# Side-chain swaps in a minibinder against a molybdopterin synthase sulfur carrier subunit

The target was the molybdopterin synthase sulfur carrier subunit from Halobacteriales.

Target sequence: MAGDDATVTVEFYGTVRDAIGEKAVERDVASGTSVGAALQAIARDHPDLSALLFTSEERLRPHVNISRNGVPVRELDGPETALEPDDTVTVAPSVSGGSGGAR

Starting binder sequence: SNKREAQMNFFLYVAHELIDEYFNVMEDLRELRREARRERRRGRGRDEERRERYRERDRFFERRRRDLREDIEHIFRQFPEVREMIIEVLNR

Predicted starting complex, target first:
Amino acid sequence: MAGDDATVTVEFYGTVRDAIGEKAVERDVASGTSVGAALQAIARDHPDLSALLFTSEERLRPHVNISRNGVPVRELDGPETALEPDDTVTVAPSVSGGSGGAR
Amino acid sequence: SNKREAQMNFFLYVAHELIDEYFNVMEDLRELRREARRERRRGRGRDEERRERYRERDRFFERRRRDLREDIEHIFRQFPEVREMIIEVLNR
């Protein structure tokens, strides 16, 4: 109970902001919940967001830009990056759409 | 130092993507308004359904433009370094 819950903030930019209709949401998760799991839980209630973030196999799309406290999760443990109380997750799309083109 | 640098690089990339999208939306707005003017010249303004569709699309693009600007400005406030780097690119 104590120390098991973490309130995290998830901020959305660009087309993902449009898909959810909000700049940010707050979510209570068990401490240590992964970024991927937290995003999956949020997307469950938002089909347009789910389509942008996840494949039909429920894996995070590799071209979606995600950070924890500003540090890209690919420099951490990827989708399995653990969340702690008061963490901020940032979600932004890539205009490249997974084609790999640099702008 | 390395965490601030990673944050800066992340938001530089995100800001660049948002700015590209902002300009795309601006061009979409210009084209929509150009199309709306052409349709008014051909029609006598009696097709309220068509006019309402143009107004709805205009409101959609304007809201999207405003939200993108807000996202970009938010990044610039948090990371003035990103703002300066973007301005240098735009001044070439």
């Amino acid at each position: 109970m104590a120390g098991d819950d973490a309130t995290v903030t998830v901020e959305f930019y660009g087309t993902v902001r449009d898909a959810i209709g909000e700049k940010a949401v707050e979510r209570d998760v068990a401490s240590g919940t992964s970024v991927g799991a937290a995003l999956q839980a949020i997307a469950r209630d938002h089909p347009d967001l789910s389509a942008l973030l996840f494949t039909s196999e429920e894996r995070l799309r590799p071209h979606v830009n995600i950070s924890r406290n500003g540090v890209p999760v690919r420099e951490l443990d990827g989708p399995e990056t653990a969340l702690e109380p008061d963490d901020t997750v940032t979600v932004a799309p890539s205009v490249s759409g997974g084609s790999g083109g640099a702008r | 130092s390395n965490k601030r640098e990673a944050q800066m690089n992340f938001f530089l990339y995100v800001a660049h993507e948002l700015i590209d999208e902002y300009f795309n939306v601006m061009e979409d707005l210009r084209e929509l308004r150009r199309e709306a003017r052409r349709e008014r010249r051909r029609g006598r303004g009696r097709d309220e359904e068509r006019r309402e569709r143009y107004r709805e699309r205009d409101r959609f693009f304007e809201r999207r433009r405003r939200d993108l600007r807000e996202d970009i400005e938010h990044i610039f406030r948090q990371f003035p370094e990103v703002r300066e780097m973007i301005i240098e690119v735009l001044n070439r």

All structures and effects described here were computed, and none was measured.

## D67L + H74N

Both swaps lay in the binder's second helix. Asp67 formed a salt bridge and a backbone hydrogen bond with target Arg17 but sat near the like-charged target Asp18, while His74 rested against target Tyr13.

Predicted affinity stayed about the same, and the starting design remained the parent, the best design so far. Leu67 leaned on target Asp18, Asn74 hydrogen-bonded to target Tyr13, and binder Leu18 lost touch with that tyrosine. Relief of charge repulsion may have offset the lost salt bridge.

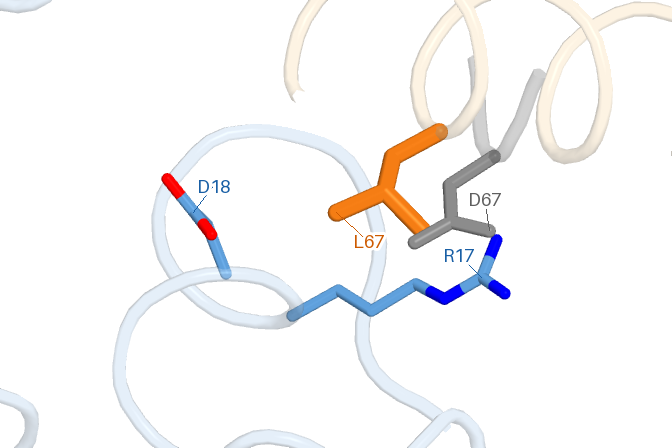
D67L beside target Arg17 and Asp18, with the old side chain gray, the new one orange and target residues blue. Here and below, any dashes link polar atoms that lie close in one sampled model; some don't hold up in repeat predictions, and the text doesn't count them.

## D20K

This swap reversed the charge of Asp20, a first-helix binder residue with no steady target contact.

Computed affinity following D20K turned out essentially unchanged, so the parent was kept. Lys20 only grazed target Val95, probably too peripheral a contact to matter.

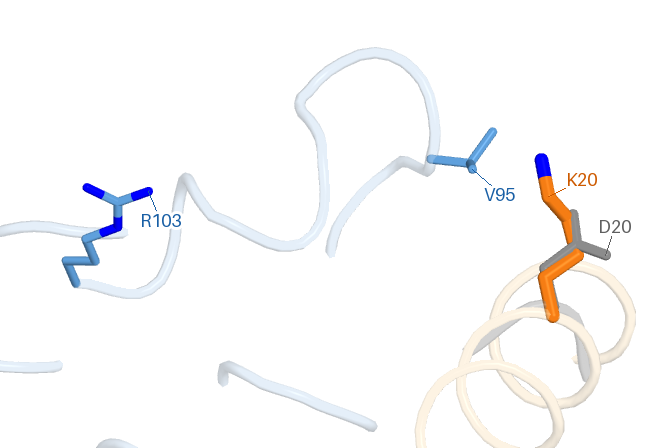
D20K with target Val95 and Arg103.

## F10H + E17D + D71S

In the binder's first helix, Phe10 lay against target Asn65, Ile66, Ser67, Pro72 and Thr90, and Glu17 touched target Val95 and hydrogen-bonded to its backbone. In the second, Asp71 contacted target Tyr13, hydrogen-bonded to the Gly14 backbone and formed salt bridges with Arg17 and Lys23.

In silico, these swaps lowered affinity sharply and were dropped. The mutant could not be placed reliably on the target. A more polar ring at 10 and a lost charge at 71 were both plausible causes.

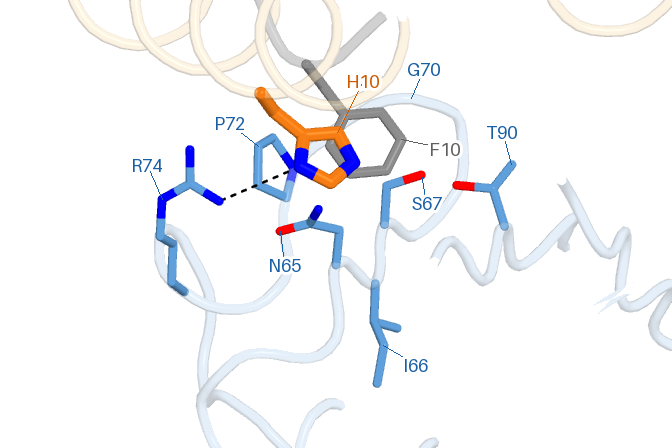
F10H among target Asn65, Ile66, Ser67, Gly70, Pro72 and Thr90.

## F10S + I75V

This mutant shrank two hydrophobic binder residues: Phe10, which covered the target strand around Ile66, and second-helix Ile75, which touched target Tyr13.

With these swaps the modelled complex weakened greatly, and the parent stood. No dependable binding mode emerged. Serine probably left bare much of the surface the phenyl ring had covered, though the valine may also have contributed.

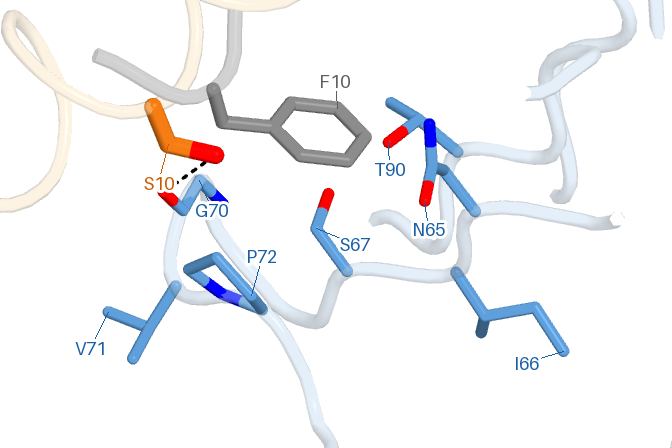
F10S with target Asn65, Ile66, Ser67, Pro72 and Thr90.

## D71Q + H74T

Binder Asp71 and His74 both touched target Tyr13, and the aspartate also paired with target Arg17 and Lys23.

The binder with D71Q + H74T was predicted to underperform the parent and was set aside. Its position on the target was uncertain. Glutamine can hydrogen-bond but cannot form salt bridges, which may explain the loss, as may the smaller side chain at 74.

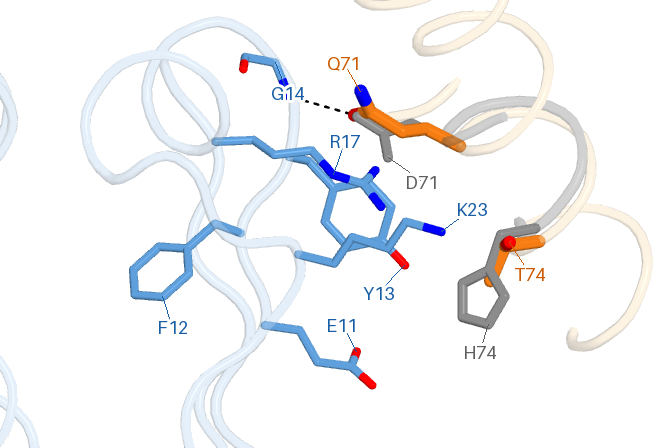
D71Q + H74T near target Tyr13, Gly14, Arg17 and Lys23.

## F10W + D20W

Tryptophan replaced both binder Phe10, seated between target Asn65, Pro72 and Thr90, and Asp20, which had no regular partner.

Predicted affinity worsened, and neither swap was kept. The mutant found no well-defined placement. Since position 20 had tolerated lysine, suspicion fell mainly on position 10, where the site may fit a phenyl ring more closely than a bulkier indole.

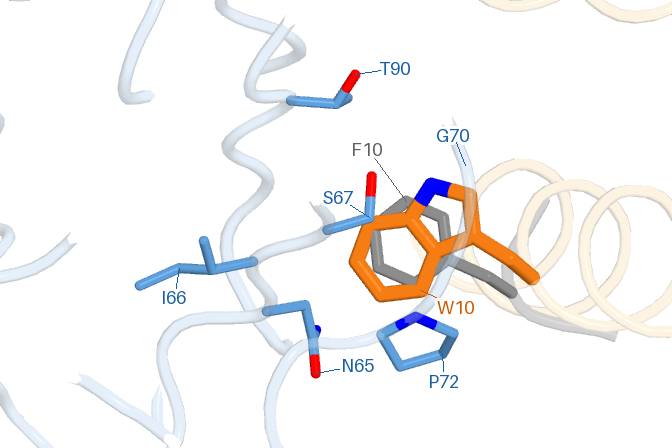
F10W with target Asn65, Ile66, Ser67, Pro72 and Thr90.

## E17A

Binder Glu17 lay against target Val95 and hydrogen-bonded to its backbone. Alanine cut it back to a methyl group.

Computed affinity following E17A turned out higher, and this mutant became the parent. Ala17 still touched the valine, although the backbone hydrogen bond disappeared, as did one between binder Tyr13 and target Ser94. A small, helix-favoring residue probably suited this nonpolar neighbor better than a charge that had to shed water.

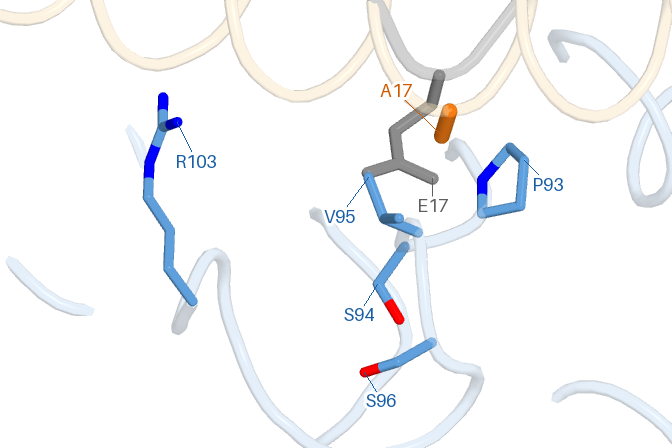
E17A beside target Pro93, Ser94 and Val95.

## V14L + L68H + I75F

Binder Val14, in the first helix, touched target Ala92. In the second, Leu68 brushed target Gly14 and Ile75 met target Tyr13.

In silico, the combination lowered affinity, so it was discarded. Leu14 and Phe75 kept the old partners, while His68 pressed on Gly14 and hydrogen-bonded to target Asp18. Binder Ala6 and Glu21 reached target Glu75 and Pro93, respectively, but binder Phe10 lost target Ile66 and Thr90. The added bulk may have pried Phe10 from its seat.

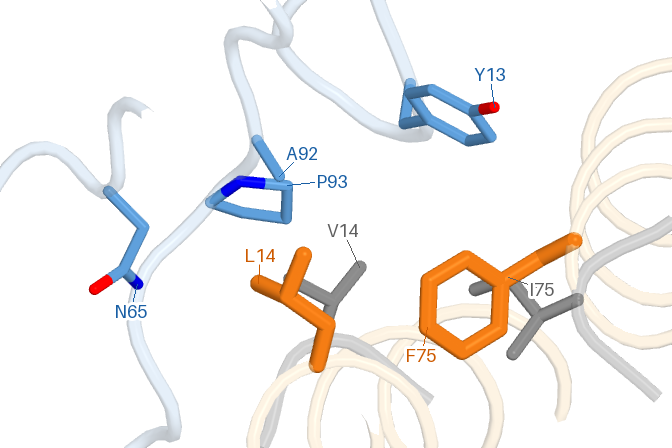
V14L + I75F with target Tyr13, Asn65, Ala92 and Pro93.

## D67A + I75F

This mutant removed binder Asp67's salt bridge to target Arg17 and enlarged binder Ile75, next to target Tyr13.

With this pair the predicted complex weakened, and the parent was retained. Ala67 scarcely reached the arginine, Phe75 stayed against the tyrosine, and binder Gln7 gained contact with target Val71. Alanine likely gave up the salt bridge without supplying packing in return, though Phe75 could share the blame.

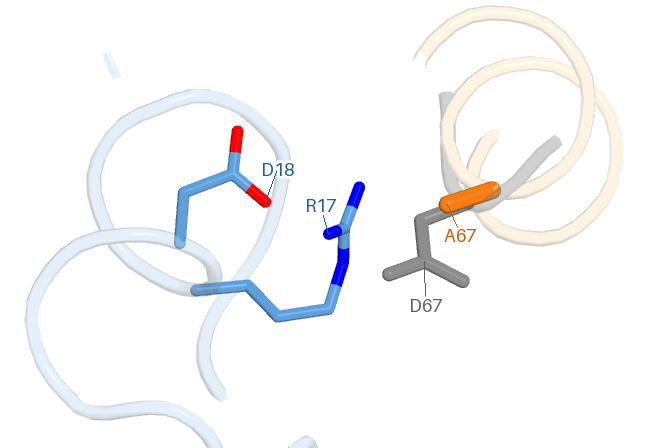
D67A with target Arg17 and Asp18.

## F10I + D20T + L68H

Binder Phe10 spanned the patch around target Ile66, while Asp20 and Leu68 only skimmed target Val95 and Gly14, respectively.

The binder with these swaps was predicted to fall far short of the parent and went no further. No trustworthy arrangement of the complex was found. Isoleucine is hydrophobic but branched, so the site may need phenylalanine's flat shape, although the other swaps clouded that inference.

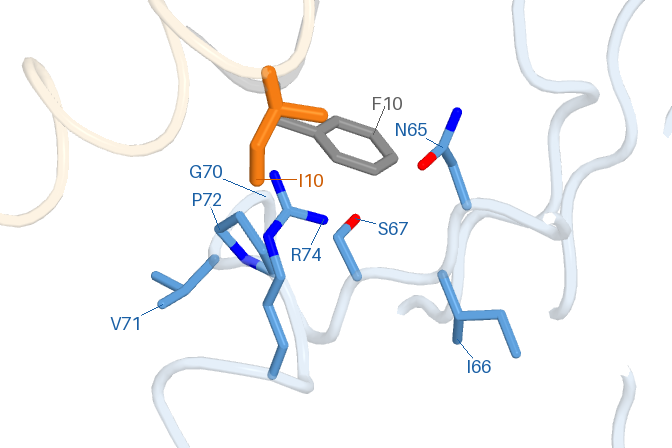
F10I, overlaid on the parent's pose, with target Asn65, Ile66, Ser67 and Pro72.

## R57E + D67I

Binder Arg57, in the second helix, had no lasting target contact. Asp67 still sat between the attraction of target Arg17 and the repulsion of target Asp18.

Predicted affinity improved, and both swaps entered the parent. Glu57 stayed clear of the target, whereas Ile67 nestled against target Gly14, Arg17 and Asp18. Binder Arg63 gained a salt bridge to Asp18, and binder Leu18 met target Pro93. Isoleucine probably removed the repulsion while filling the site more fully than leucine or alanine had, but its effect was not separated from that of R57E.

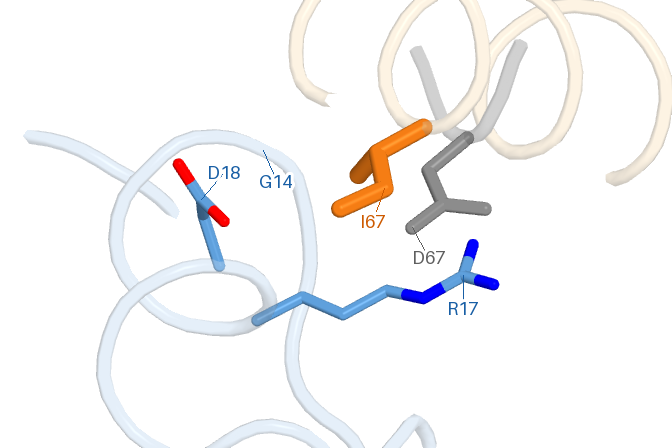
D67I with target Gly14, Arg17 and Asp18.

## A6L + D71W

Binder Ala6, in the first helix, lightly touched target Gly70, Pro72 and Glu75. Binder Asp71 tied the second helix to target Tyr13, Gly14, Arg17 and Lys23.

Computed affinity following these swaps turned out far lower, and the parent was unchanged. The mutant's docking was unreliable. Tryptophan could not supply the aspartate's charge pairing and may have crowded the site, while leucine's role remained unknown.

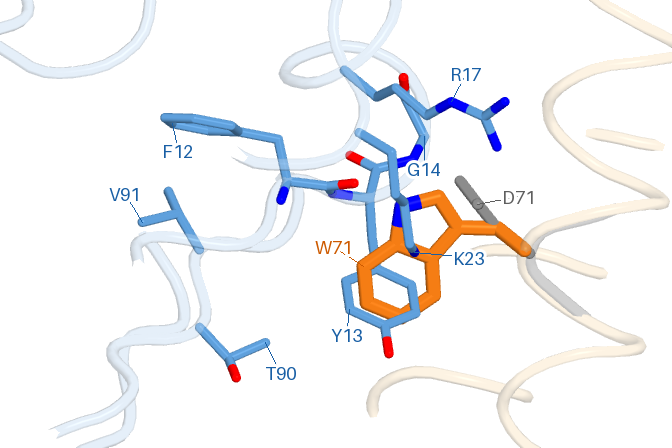
D71W, overlaid on the parent's pose, with target Tyr13, Gly14, Arg17 and Lys23.

## A6K + D20K + R64L

Binder Ala6 sat just within reach of target Glu75, Asp20 had no steady partner, and second-helix Arg64 formed a salt bridge with target Asp18.

In silico, the swaps raised affinity, and all were carried forward. Lys6 formed a salt bridge with Glu75, Leu64 settled against target Thr15, and Lys20 stayed unengaged. D20K alone had been neutral, so the gain probably came from position 6, position 64 or both. Binder Arg63, already paired with Asp18, may have made Arg64 dispensable.

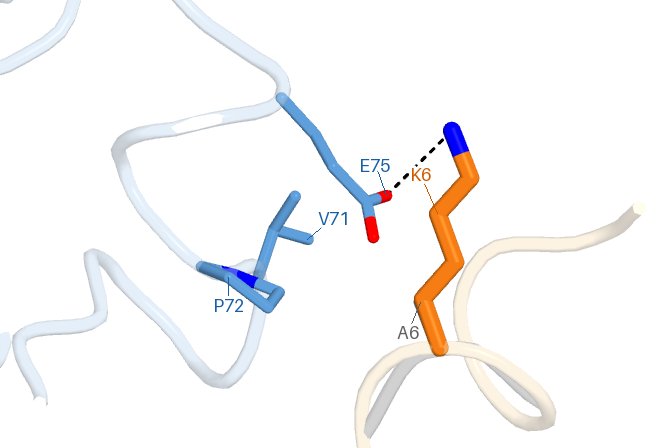
A6K with target Val71, Pro72 and Glu75.

## K20M + D71H

Binder Lys20 made no consistent target contact, while Asp71 still engaged target Tyr13, the Gly14 backbone and Arg17.

With these swaps the modelled complex weakened severely, and both were rejected. Its geometry could not be established. As with serine, glutamine and tryptophan at 71, loss of the negative charge was a likely cause.

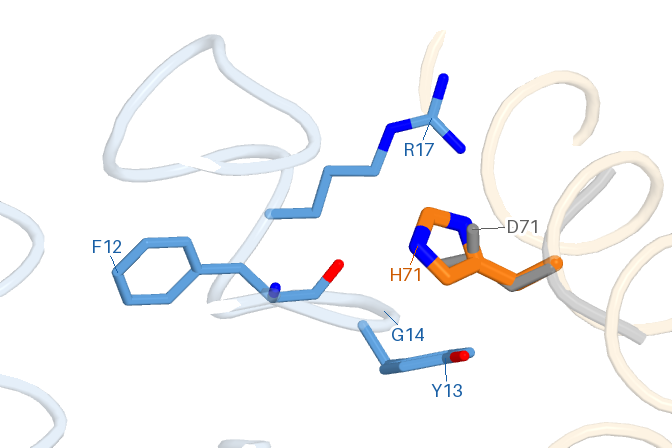
D71H, overlaid on the parent's pose, with target Phe12, Tyr13, Gly14 and Arg17.

## K6Q + L18W + I75F

Binder Lys6 paired with target Glu75, first-helix Leu18 touched target Pro93, and Ile75 lay against target Tyr13.

The binder with these swaps was predicted to trail the parent by a wide margin and was abandoned. No convincing binding mode appeared. Glutamine forfeited the salt bridge, and the larger aromatic rings may have overfilled the interface.

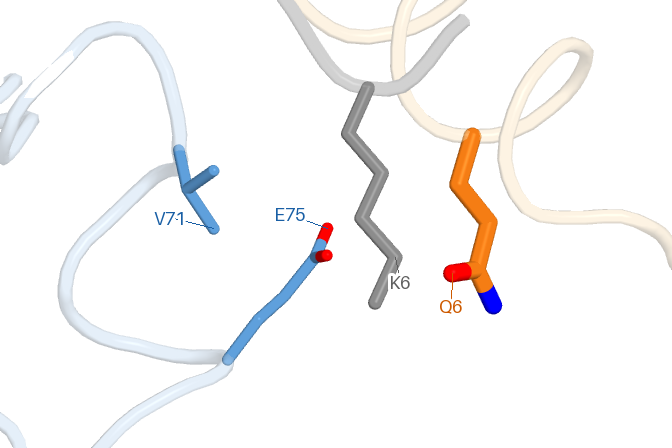
K6Q, overlaid on the parent's pose, with target Val71 and Glu75.

## K3L + Y13T

In the binder's first helix, Lys3 grazed target Asn69 and Tyr13 rested on target Asn65.

Predicted affinity improved, and this mutant became the parent. Leu3 only brushed target Asn69 and Val71, and Thr13 did the same with target Asn65 and Val95. These faint contacts did not explain the gain. Binder Val14 and Leu18, however, now met the target's Tyr13, so the first helix may have settled more snugly.

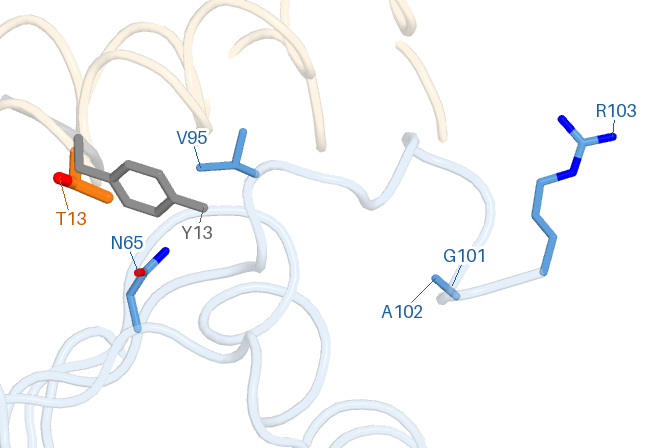
Y13T with target Asn65 and Val95.

## The best design

The best design carried K3L + A6K + Y13T + E17A + D20K + R57E + R64L + D67I. It was predicted to bind far better than the starting design, through a confidently modelled interface.

Final binder sequence: SNLREKQMNFFLTVAHALIKEYFNVMEDLRELRREARRERRRGRGRDEERRERYREEDRFFERLRRILREDIEHIFRQFPEVREMIIEVLNR

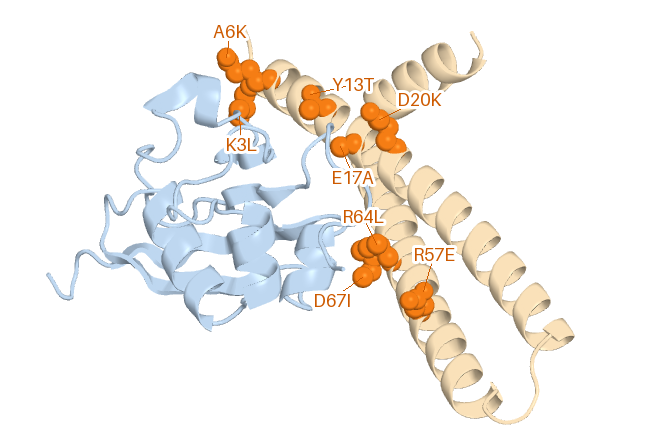
The final complex, with the target pale blue, the binder pale orange and side chains changed from the start as orange spheres.

## What the target wants from a binder

The predictions favored keeping phenylalanine at binder position 10, over the target's Asn65 to Ser67 strand, and aspartate at 71, by target Gly14 and Arg17. Every mutant replacing either fared worse, though each carried other swaps too. Binder Phe11, Val14, Leu18, His74 and Ile75 surrounded target Tyr13.

Around that core, the models preferred small alanine at binder position 17, beside target Val95, the only gain traced to a single swap. Favored combinations placed aliphatic residues at 64 and 67, against the target's Gly14 to Asp18 stretch, and lysine at 6, opposite target Glu75. Binder Arg63 and Glu70 supplied complementary charges for target Asp18 and Arg17, respectively.

The predictions argued against extra bulk near target Tyr13, since every mutant containing I75F lost ground, and tentatively against an acid at 67, next to target Asp18. More contacts did not guarantee better predicted binding, especially when they came at Phe10's expense.